Scientist: The target is a DUF6883 domain-containing protein from Methylobacterium.

Target sequence: MTDDVEAIVWTVAWPKIVSYLLNPAHTDGASKARYLMAFGYVAAEPERLAGDLVKHAVDHWPGRAVVLPLGLPRRVFEGPVEAPDRRFMSLRSVWEVTSDTQLRFLTAYPWKS

Starting minibinder: GIDLDNYEFLITVRRAPPPEAGPNYLLITPTPKPNPYAERERRLEQAPEDEDELLERELRELERQ

Predicted complex (target, then binder):
Amino acid sequence: MTDDVEAIVWTVAWPKIVSYLLNPAHTDGASKARYLMAFGYVAAEPERLAGDLVKHAVDHWPGRAVVLPLGLPRRVFEGPVEAPDRRFMSLRSVWEVTSDTQLRFLTAYPWKS
Amino acid sequence: GIDLDNYEFLITVRRAPPPEAGPNYLLITPTPKPNPYAERERRLEQAPEDEDELLERELRELERQ
Repeated sequence: MTDDVEAIVWTVAWPKIVSYLLNPAHTDGASKARYLMAFGYVAAEPERLAGDLVKHAVDHWPGRAVVLPLGLPRRVFEGPVEAPDRRFMSLRSVWEVTSDTQLRFLTAYPWKS
Repeated sequence: GIDLDNYEFLITVRRAPPPEAGPNYLLITPTPKPNPYAERERRLEQAPEDEDELLERELRELERQ
């Protein structure tokens, strides 16, 4: 994978944000939604969370390369990122390496070192 | 309306050194695009929360090493 963050295309599936991460009615995602919405994210502006997830990865680049038994290689990023309410979230985010120049968002959750 | 299940954000990053910004100033540009993987992701999405839990469990297992 390239080490040039400006050469990387980052992708985040739309339903991952609006149907899961920012959906407090989701059976299993509600706690993540409550956490993120408490920091000021709203489903009506999903691009803000998508952009901040990329900012989190770039701020903590190069992260940690992880090869799991199944699937494509992953990159894991850990650390703070500023939220819309100006506070910092401590997150881990996990991205799939889909090509030399492409990362695809898989998940993120609160994380303390 | 728009079928959001078939869309993704395609995001690029540019480092821009504005006059007063710190060295980590980032211009992040999200663009809505059709998701070429949408159908495959729906087939793999038997339980999205299980995917998150599986990833968390696998990472925790590696960290115990």

All structures and effects of sequence changes here are computed, not measured.

Is a binder variant with isoleucine in place of Tyr7 and valine in place of Ile11 predicted to strengthen or weaken binding?

Colleague: Neither; predicted binding stays about the same. Both positions lie in the binder's first strand and keep their backbone hydrogen bonds to target Trp14 and Trp10. Isoleucine still rests against Trp14, while the smaller valine retains target Trp10 and Val54 but loses Ala50. The starting design remains the template, the best design so far, on which each variant is built.

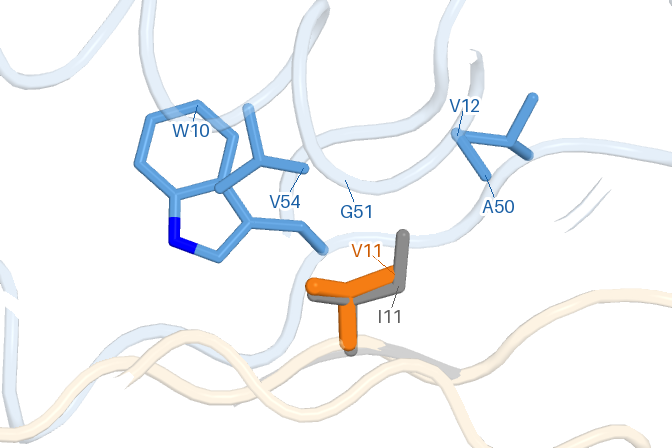
Valine in place of binder Ile11 near target Trp10, Ala50 and Val54, with the old side chain gray, the new one orange and target residues blue. Throughout, dashed lines are the polar contacts of just the one model drawn; only those that persist from model to model count as bonds in the text.

Scientist: What do alanines in place of Glu41 and Glu49 do to the interaction?

Colleague: They are predicted to loosen it. In the binder's first helix, position 41 loses its salt bridge to target Arg104, and loop position 49 loses contact with target Tyr20 and Asp28. The missing bridge may outweigh any relief from charge repulsion near Asp28, but the two replacements cannot be separated.

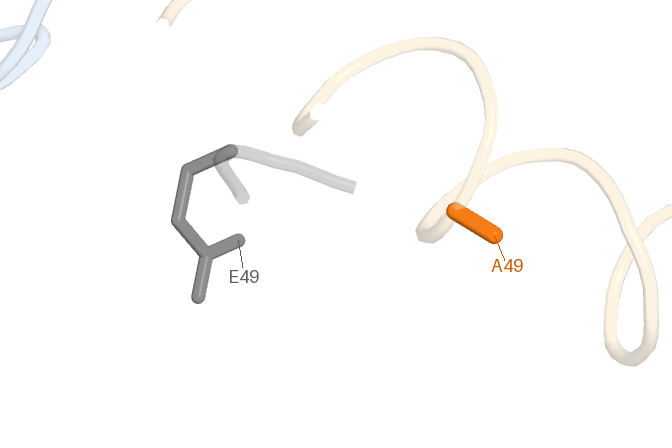
Alanine in place of binder Glu49, with the old binder overlaid on the new pose and no target residue close enough to draw.

Scientist: With phenylalanine in place of Asp5 and glutamine in place of Ile11, does the variant bind more tightly than the template?

Colleague: No, it is predicted to bind far less tightly, with no reliable bound arrangement. Binder Asp5, in a loop, only grazes target Pro15 and Ser19, whereas Ile11 sits among target Trp10, Ala50 and Val54. A polar amide in that hydrophobic patch is the likelier problem, though phenylalanine may contribute.

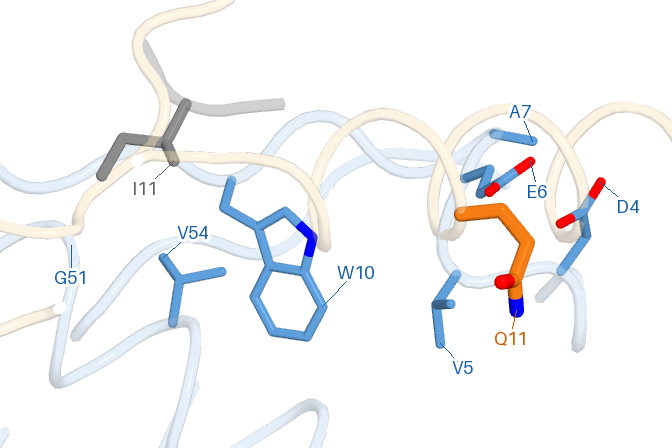
Glutamine in place of binder Ile11, overlaid on the template's pose near target Trp10, Gly51 and Val54.

Scientist: Is serine in place of Asp52 bad news for binding?

Colleague: No, good news: predicted binding rises, and this becomes the template. In the binder's second helix, aspartate hydrogen-bonds to target Tyr20 and Thr107 and pairs with Lys32. Serine stays against Tyr20 but bonds instead to target Lys16 and the backbone of Leu106. Its small hydroxyl side chain may fit this polar spot better. Salt bridges also appear from binder Glu51 to target Lys16 and binder Arg40 to target Glu96, although binder Glu8 loses its bridge to target Arg104.

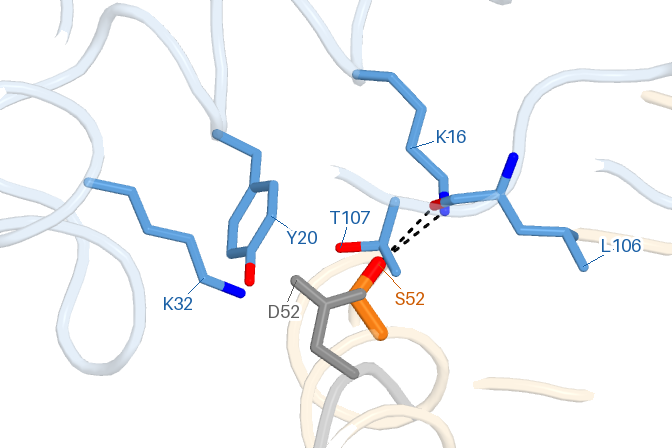
Serine in place of binder Asp52 among target Lys16, Tyr20, Lys32, Leu106 and Thr107.

Scientist: What's the verdict on leucine in place of Ile28 with asparagine in place of Glu63?

Colleague: Unfavourable, with weaker predicted binding. On the binder's second strand, leucine loses isoleucine's contacts with target Gly51 and Lys55. In the second helix, neutral asparagine gives up salt bridges to target Arg64 and Arg92. Binder Ser52 also loses its hold on target Lys16 and Tyr20, so several losses could be responsible.

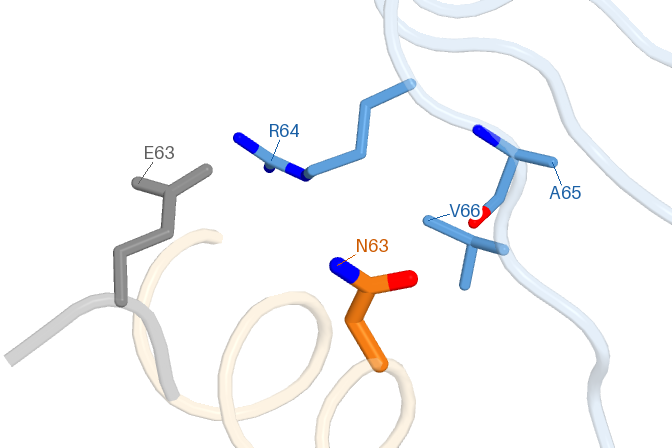
Asparagine in place of binder Glu63 near target Arg64 and Val66, with the old binder overlaid on the new pose.

Scientist: If leucine in place of Ile11 and threonine in place of Pro48 were the only differences from the template, would binding remain the same?

Colleague: No, it is expected to fall sharply, and the binder cannot be placed with confidence. Leucine is hydrophobic too, but lacks the beta-branching of isoleucine and valine, which may suit this strand and the surface by target Val54. Binder Pro48 has no lasting target contact, yet replacing it could slacken its loop.

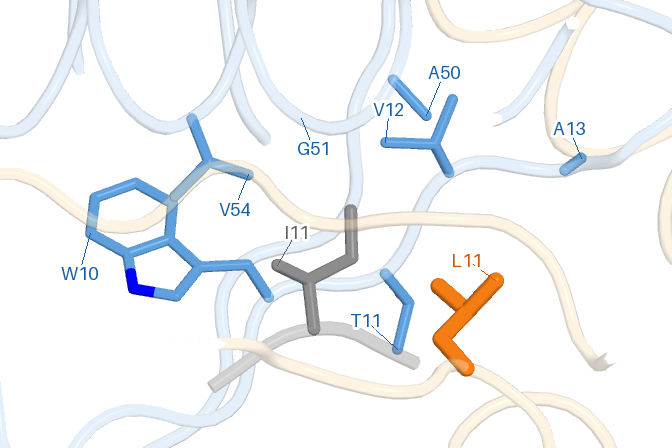
Leucine in place of binder Ile11, overlaid on the template's pose near target Trp10, Ala50 and Val54.

Scientist: Are valine in place of Lys33 and aspartate in place of Tyr37 predicted to strengthen or weaken binding?

Colleague: Neither; predicted binding is similar, so the template stays. Position 33, on the second strand, has no stable target contact either way. Loop position 37 loses its packing against target Thr98 and Arg104. The binder shifts, shedding some salt bridges while its Leu4, Phe9 and Ile11 gain hydrophobic contacts, which may compensate.

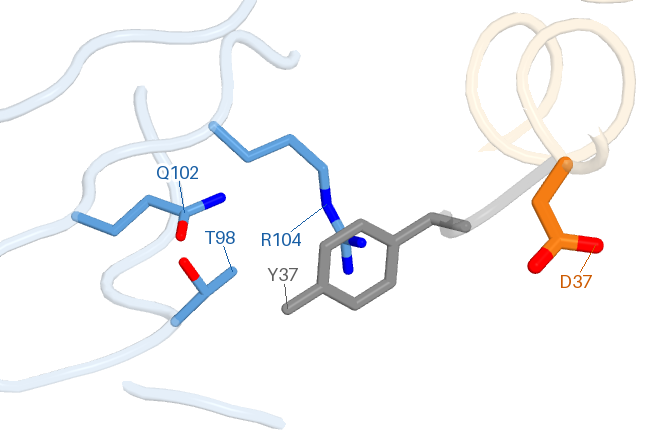
Aspartate in place of binder Tyr37 beside target Thr98, Gln102 and Arg104.

Scientist: Tell me what asparagine in place of Val13 and tryptophan in place of Glu49 do to the interaction.

Colleague: They greatly loosen the modelled interaction, leaving no dependable pose. Binder Val13, on the first strand, lies against target Val58, a hydrophobic partner that probably suits asparagine poorly. Binder Glu49 has no persistent contact in this template, but a bulky tryptophan could disturb its loop. Either replacement might be responsible.

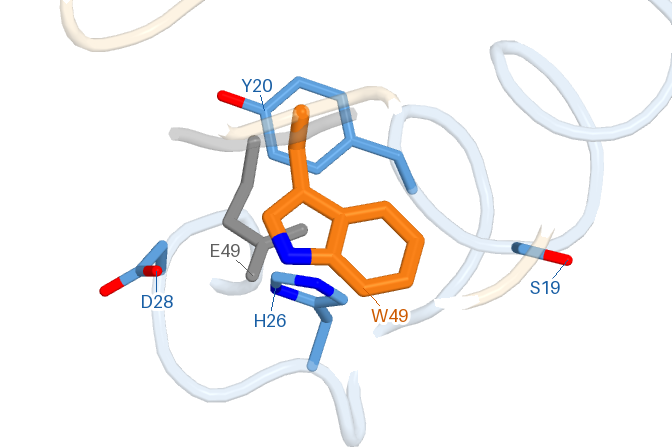
Tryptophan in place of binder Glu49, with target Ser19, Tyr20, His26 and Asp28.

Scientist: Does a variant with glutamine in place of Leu10 and phenylalanine in place of Arg60 bind more tightly than the template?

Colleague: No, about as tightly, by prediction. On the first strand, glutamine preserves leucine's contact with target Val9, perhaps through its methylene groups. Position 60, in the second helix, engages the target with neither side chain. Binder Ser52 loses contacts while Phe9 and Leu59 gain some, and neither replacement is kept.

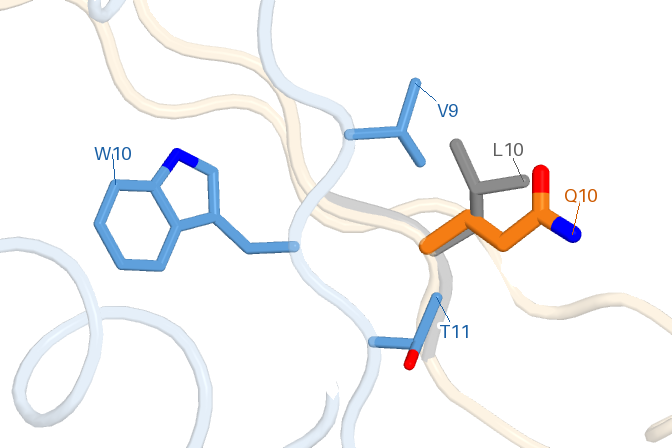
Glutamine in place of binder Leu10 beside target Val9, Trp10 and Thr11.

Scientist: Frankly, is tryptophan in place of Tyr37 bad news?

Colleague: No, the prediction is neutral. Either aromatic ring lies against target Thr98 and Arg104, and the larger one finds no new partner. Together with the aspartate variant, this suggests a tolerant loop position. The template keeps tyrosine.

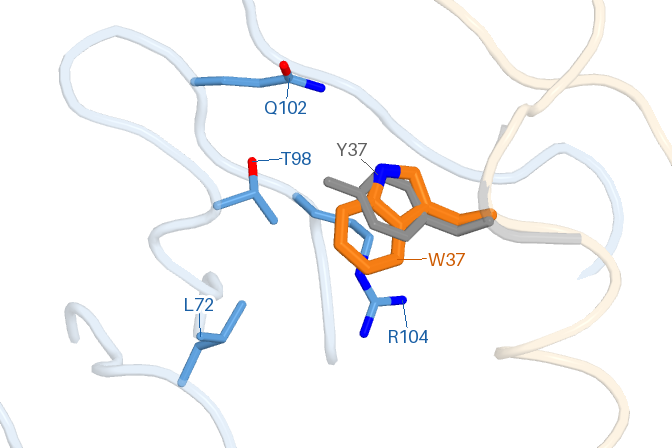
Tryptophan in place of binder Tyr37 near target Leu72, Thr98 and Arg104.

Scientist: What's the verdict on proline in place of Asp50 and valine in place of Leu55?

Colleague: Very favourable: predicted binding improves greatly, and both enter the template. Proline removes a negative charge close to target Asp28 and may stiffen the loop leading into the second helix. Within that helix, valine keeps leucine's contacts with target Val94 and Leu106 and adds Thr107. Binder Glu51 also settles against target Leu106. Less repulsion and a closer fit are both plausible, so neither replacement gets sole credit.

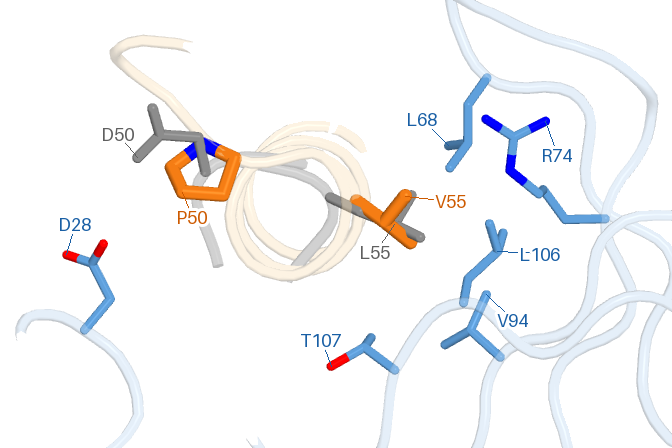
Proline in place of binder Asp50 and valine in place of Leu55, with target Asp28, Val94, Leu106 and Thr107.

Scientist: If threonine in place of Glu63 were the only change, would binding remain the same?

Colleague: Yes, predicted binding would stay about level, so the template stands. The salt bridges to target Arg64 and Arg92 give way to a hydrogen bond and packing with Arg92, and the like-charge encounter with target Glu78 disappears. Those bridges therefore seem dispensable, and their loss alone is unlikely to explain the earlier variant with asparagine here.

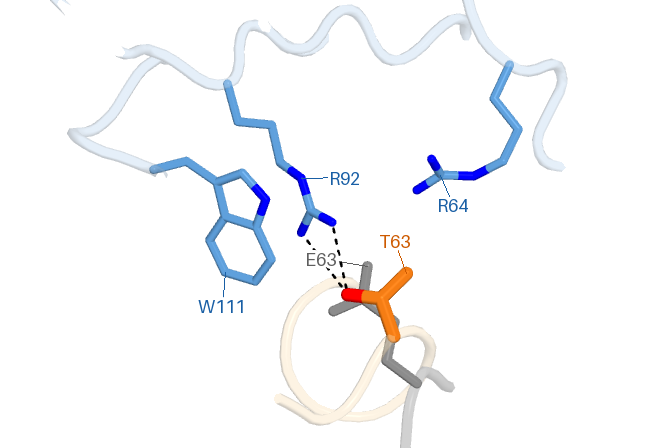
Threonine in place of binder Glu63 near target Arg64, Arg92 and Trp111.

Scientist: Do isoleucine in place of Leu4 and asparagine in place of Arg14 strengthen or weaken predicted binding?

Colleague: Neither; it hardly moves, and they are not carried forward. At loop position 4, isoleucine offers target Trp14 a hydrophobic surface much as leucine does. Position 14, on the first strand, merely brushes target Glu6 before and after, so its charge probably matters little.

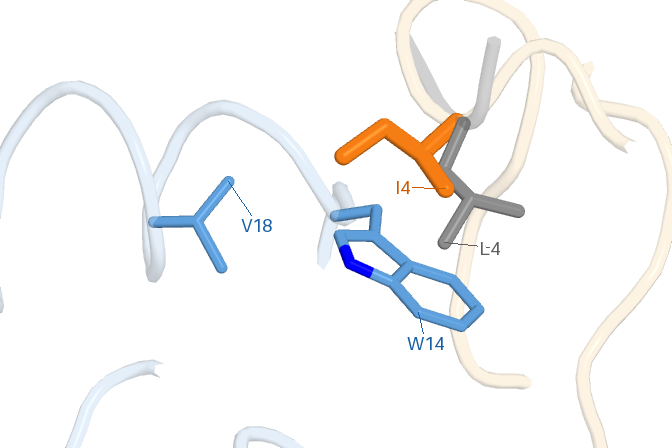
Isoleucine in place of binder Leu4 beside target Trp14 and Val18.

Scientist: What happens to the interaction with asparagine in place of Arg15 and tryptophan in place of Glu53?

Colleague: It is predicted to loosen severely. Binder Glu53, in the second helix, hydrogen-bonds to target Tyr20 and forms a salt bridge with Lys32. Tryptophan does neither, retaining only the contact with target Asp28. On the first strand, position 15 trades packing against target Glu6 for a backbone hydrogen bond to it. Losing glutamate's polar links looks more costly, though that is not isolated.

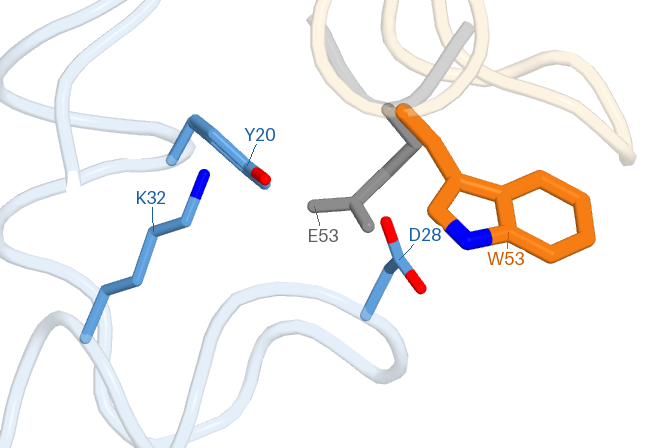
Tryptophan in place of binder Glu53 near target Tyr20, Asp28 and Lys32.

Scientist: Does the variant with lysine in place of Ile11 bind more tightly than the template?

Colleague: No, far less tightly in the prediction. Position 11 loses both its backbone pairing with target Trp10 and its packing against Ala50 and Val54. The binder shifts, and its Tyr7 loses the backbone bond to target Trp14. This lone replacement shows that the position matters, probably because burying a charge in that hydrophobic patch is costly.

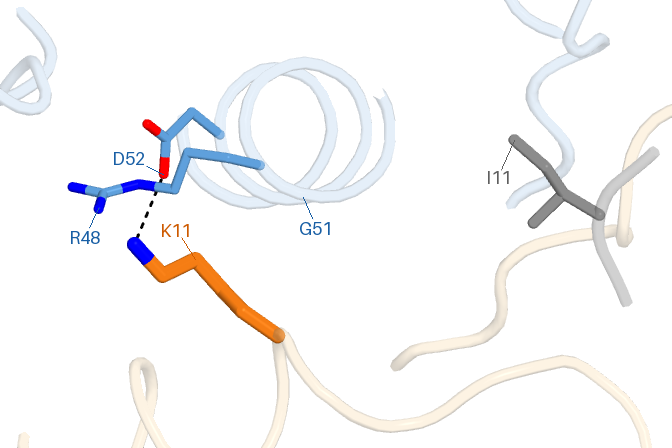
Lysine in place of binder Ile11 near target Arg48, Gly51 and Asp52, with the old binder overlaid on the new pose.

Scientist: Are glycine in place of Tyr25 and phenylalanine in place of Leu26 bad news for binding?

Colleague: No, good news: computed binding rises, and both join the template. On the second strand, leucine touches only target Val58, while the larger phenylalanine also reaches Val5 and Glu6. Loop position 25 has no lasting contact either way, but glycine may let the turn adjust, and neighbouring binder Asn24 gains a hydrogen bond to target Asp59. The benefit belongs to the pair.

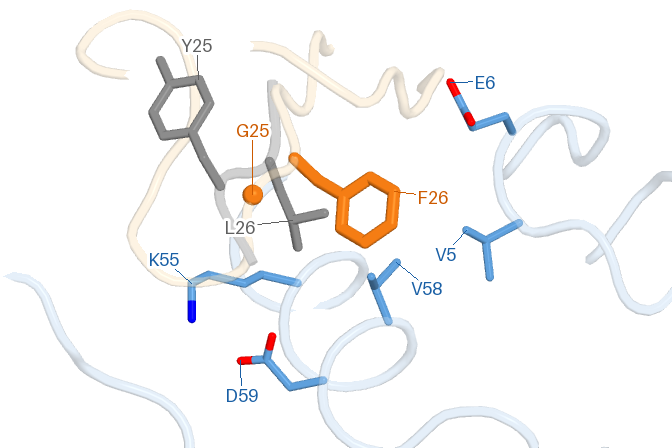
Glycine in place of binder Tyr25 and phenylalanine in place of Leu26, with target Val5, Glu6, Val58 and Asp59.

Scientist: What's the verdict on serine in place of Asp5 and tyrosine in place of Glu41?

Colleague: Unfavourable, with weaker binding expected. Binder position 5 stays at the fringe, by target Pro15. Tyrosine leans on target Arg104 but cannot reproduce glutamate's salt bridge. That agrees with the alanine variant at position 41 and suggests the charge helps, although both variants carry another replacement.

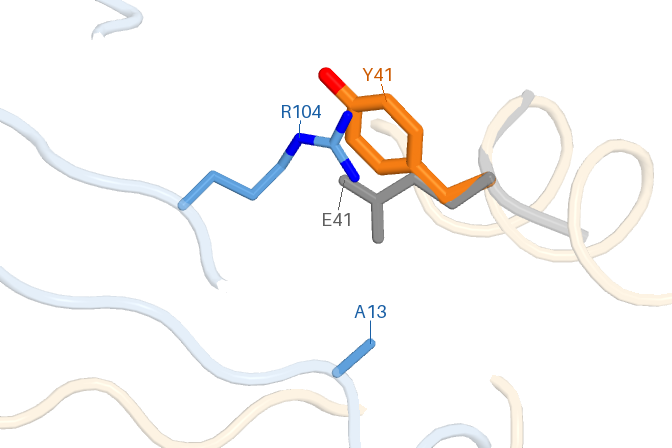
Tyrosine in place of binder Glu41 beside target Ala13 and Arg104.

Scientist: Which design is best overall?

Colleague: The one carrying Gly25, Phe26, Pro50, Ser52 and Val55. It is predicted to bind far better than the starting design, with a confidently modelled interface.

Its sequence: GIDLDNYEFLITVRRAPPPEAGPNGFLITPTPKPNPYAERERRLEQAPEPESELVERELRELERQ

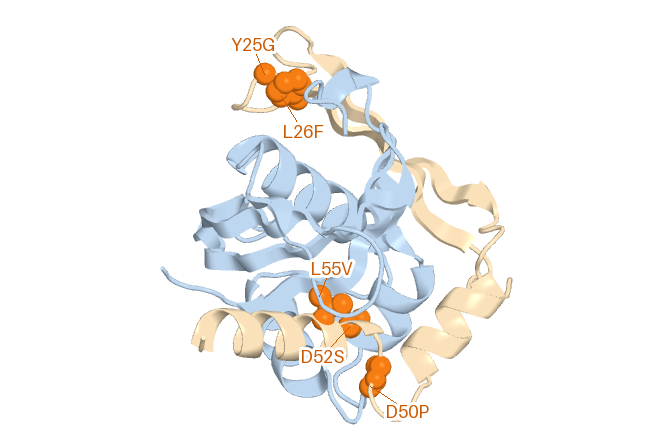
The whole final complex, with the target pale blue, the binder pale orange and side chains that differ from the start as orange spheres.

Scientist: So what does this target want from a binder?

Colleague: The predictions favour a strand whose positions 7, 9 and 11 pair with the backbone of target Trp14, Val12 and Trp10. Binder Phe9, Val13, Phe26 and Ile28 supply hydrophobic packing alongside it, and position 11 appears to need a beta-branched hydrophobic residue, isoleucine or valine.

Around the second helix, they favour a small hydroxyl side chain at 52, and proline at 50 together with compact, hydrophobic valine at 55. Glutamates at 41 and 53, facing target Arg104 and Lys32, look worth keeping. Binder positions 10, 14, 33, 37, 60 and 63 seem more forgiving.

They argue most directly against lysine at 11. Paired replacements also caution against glutamine or leucine there, a polar residue at 13, a bulky aromatic at 53, and a negative charge at 50 beside target Asp28.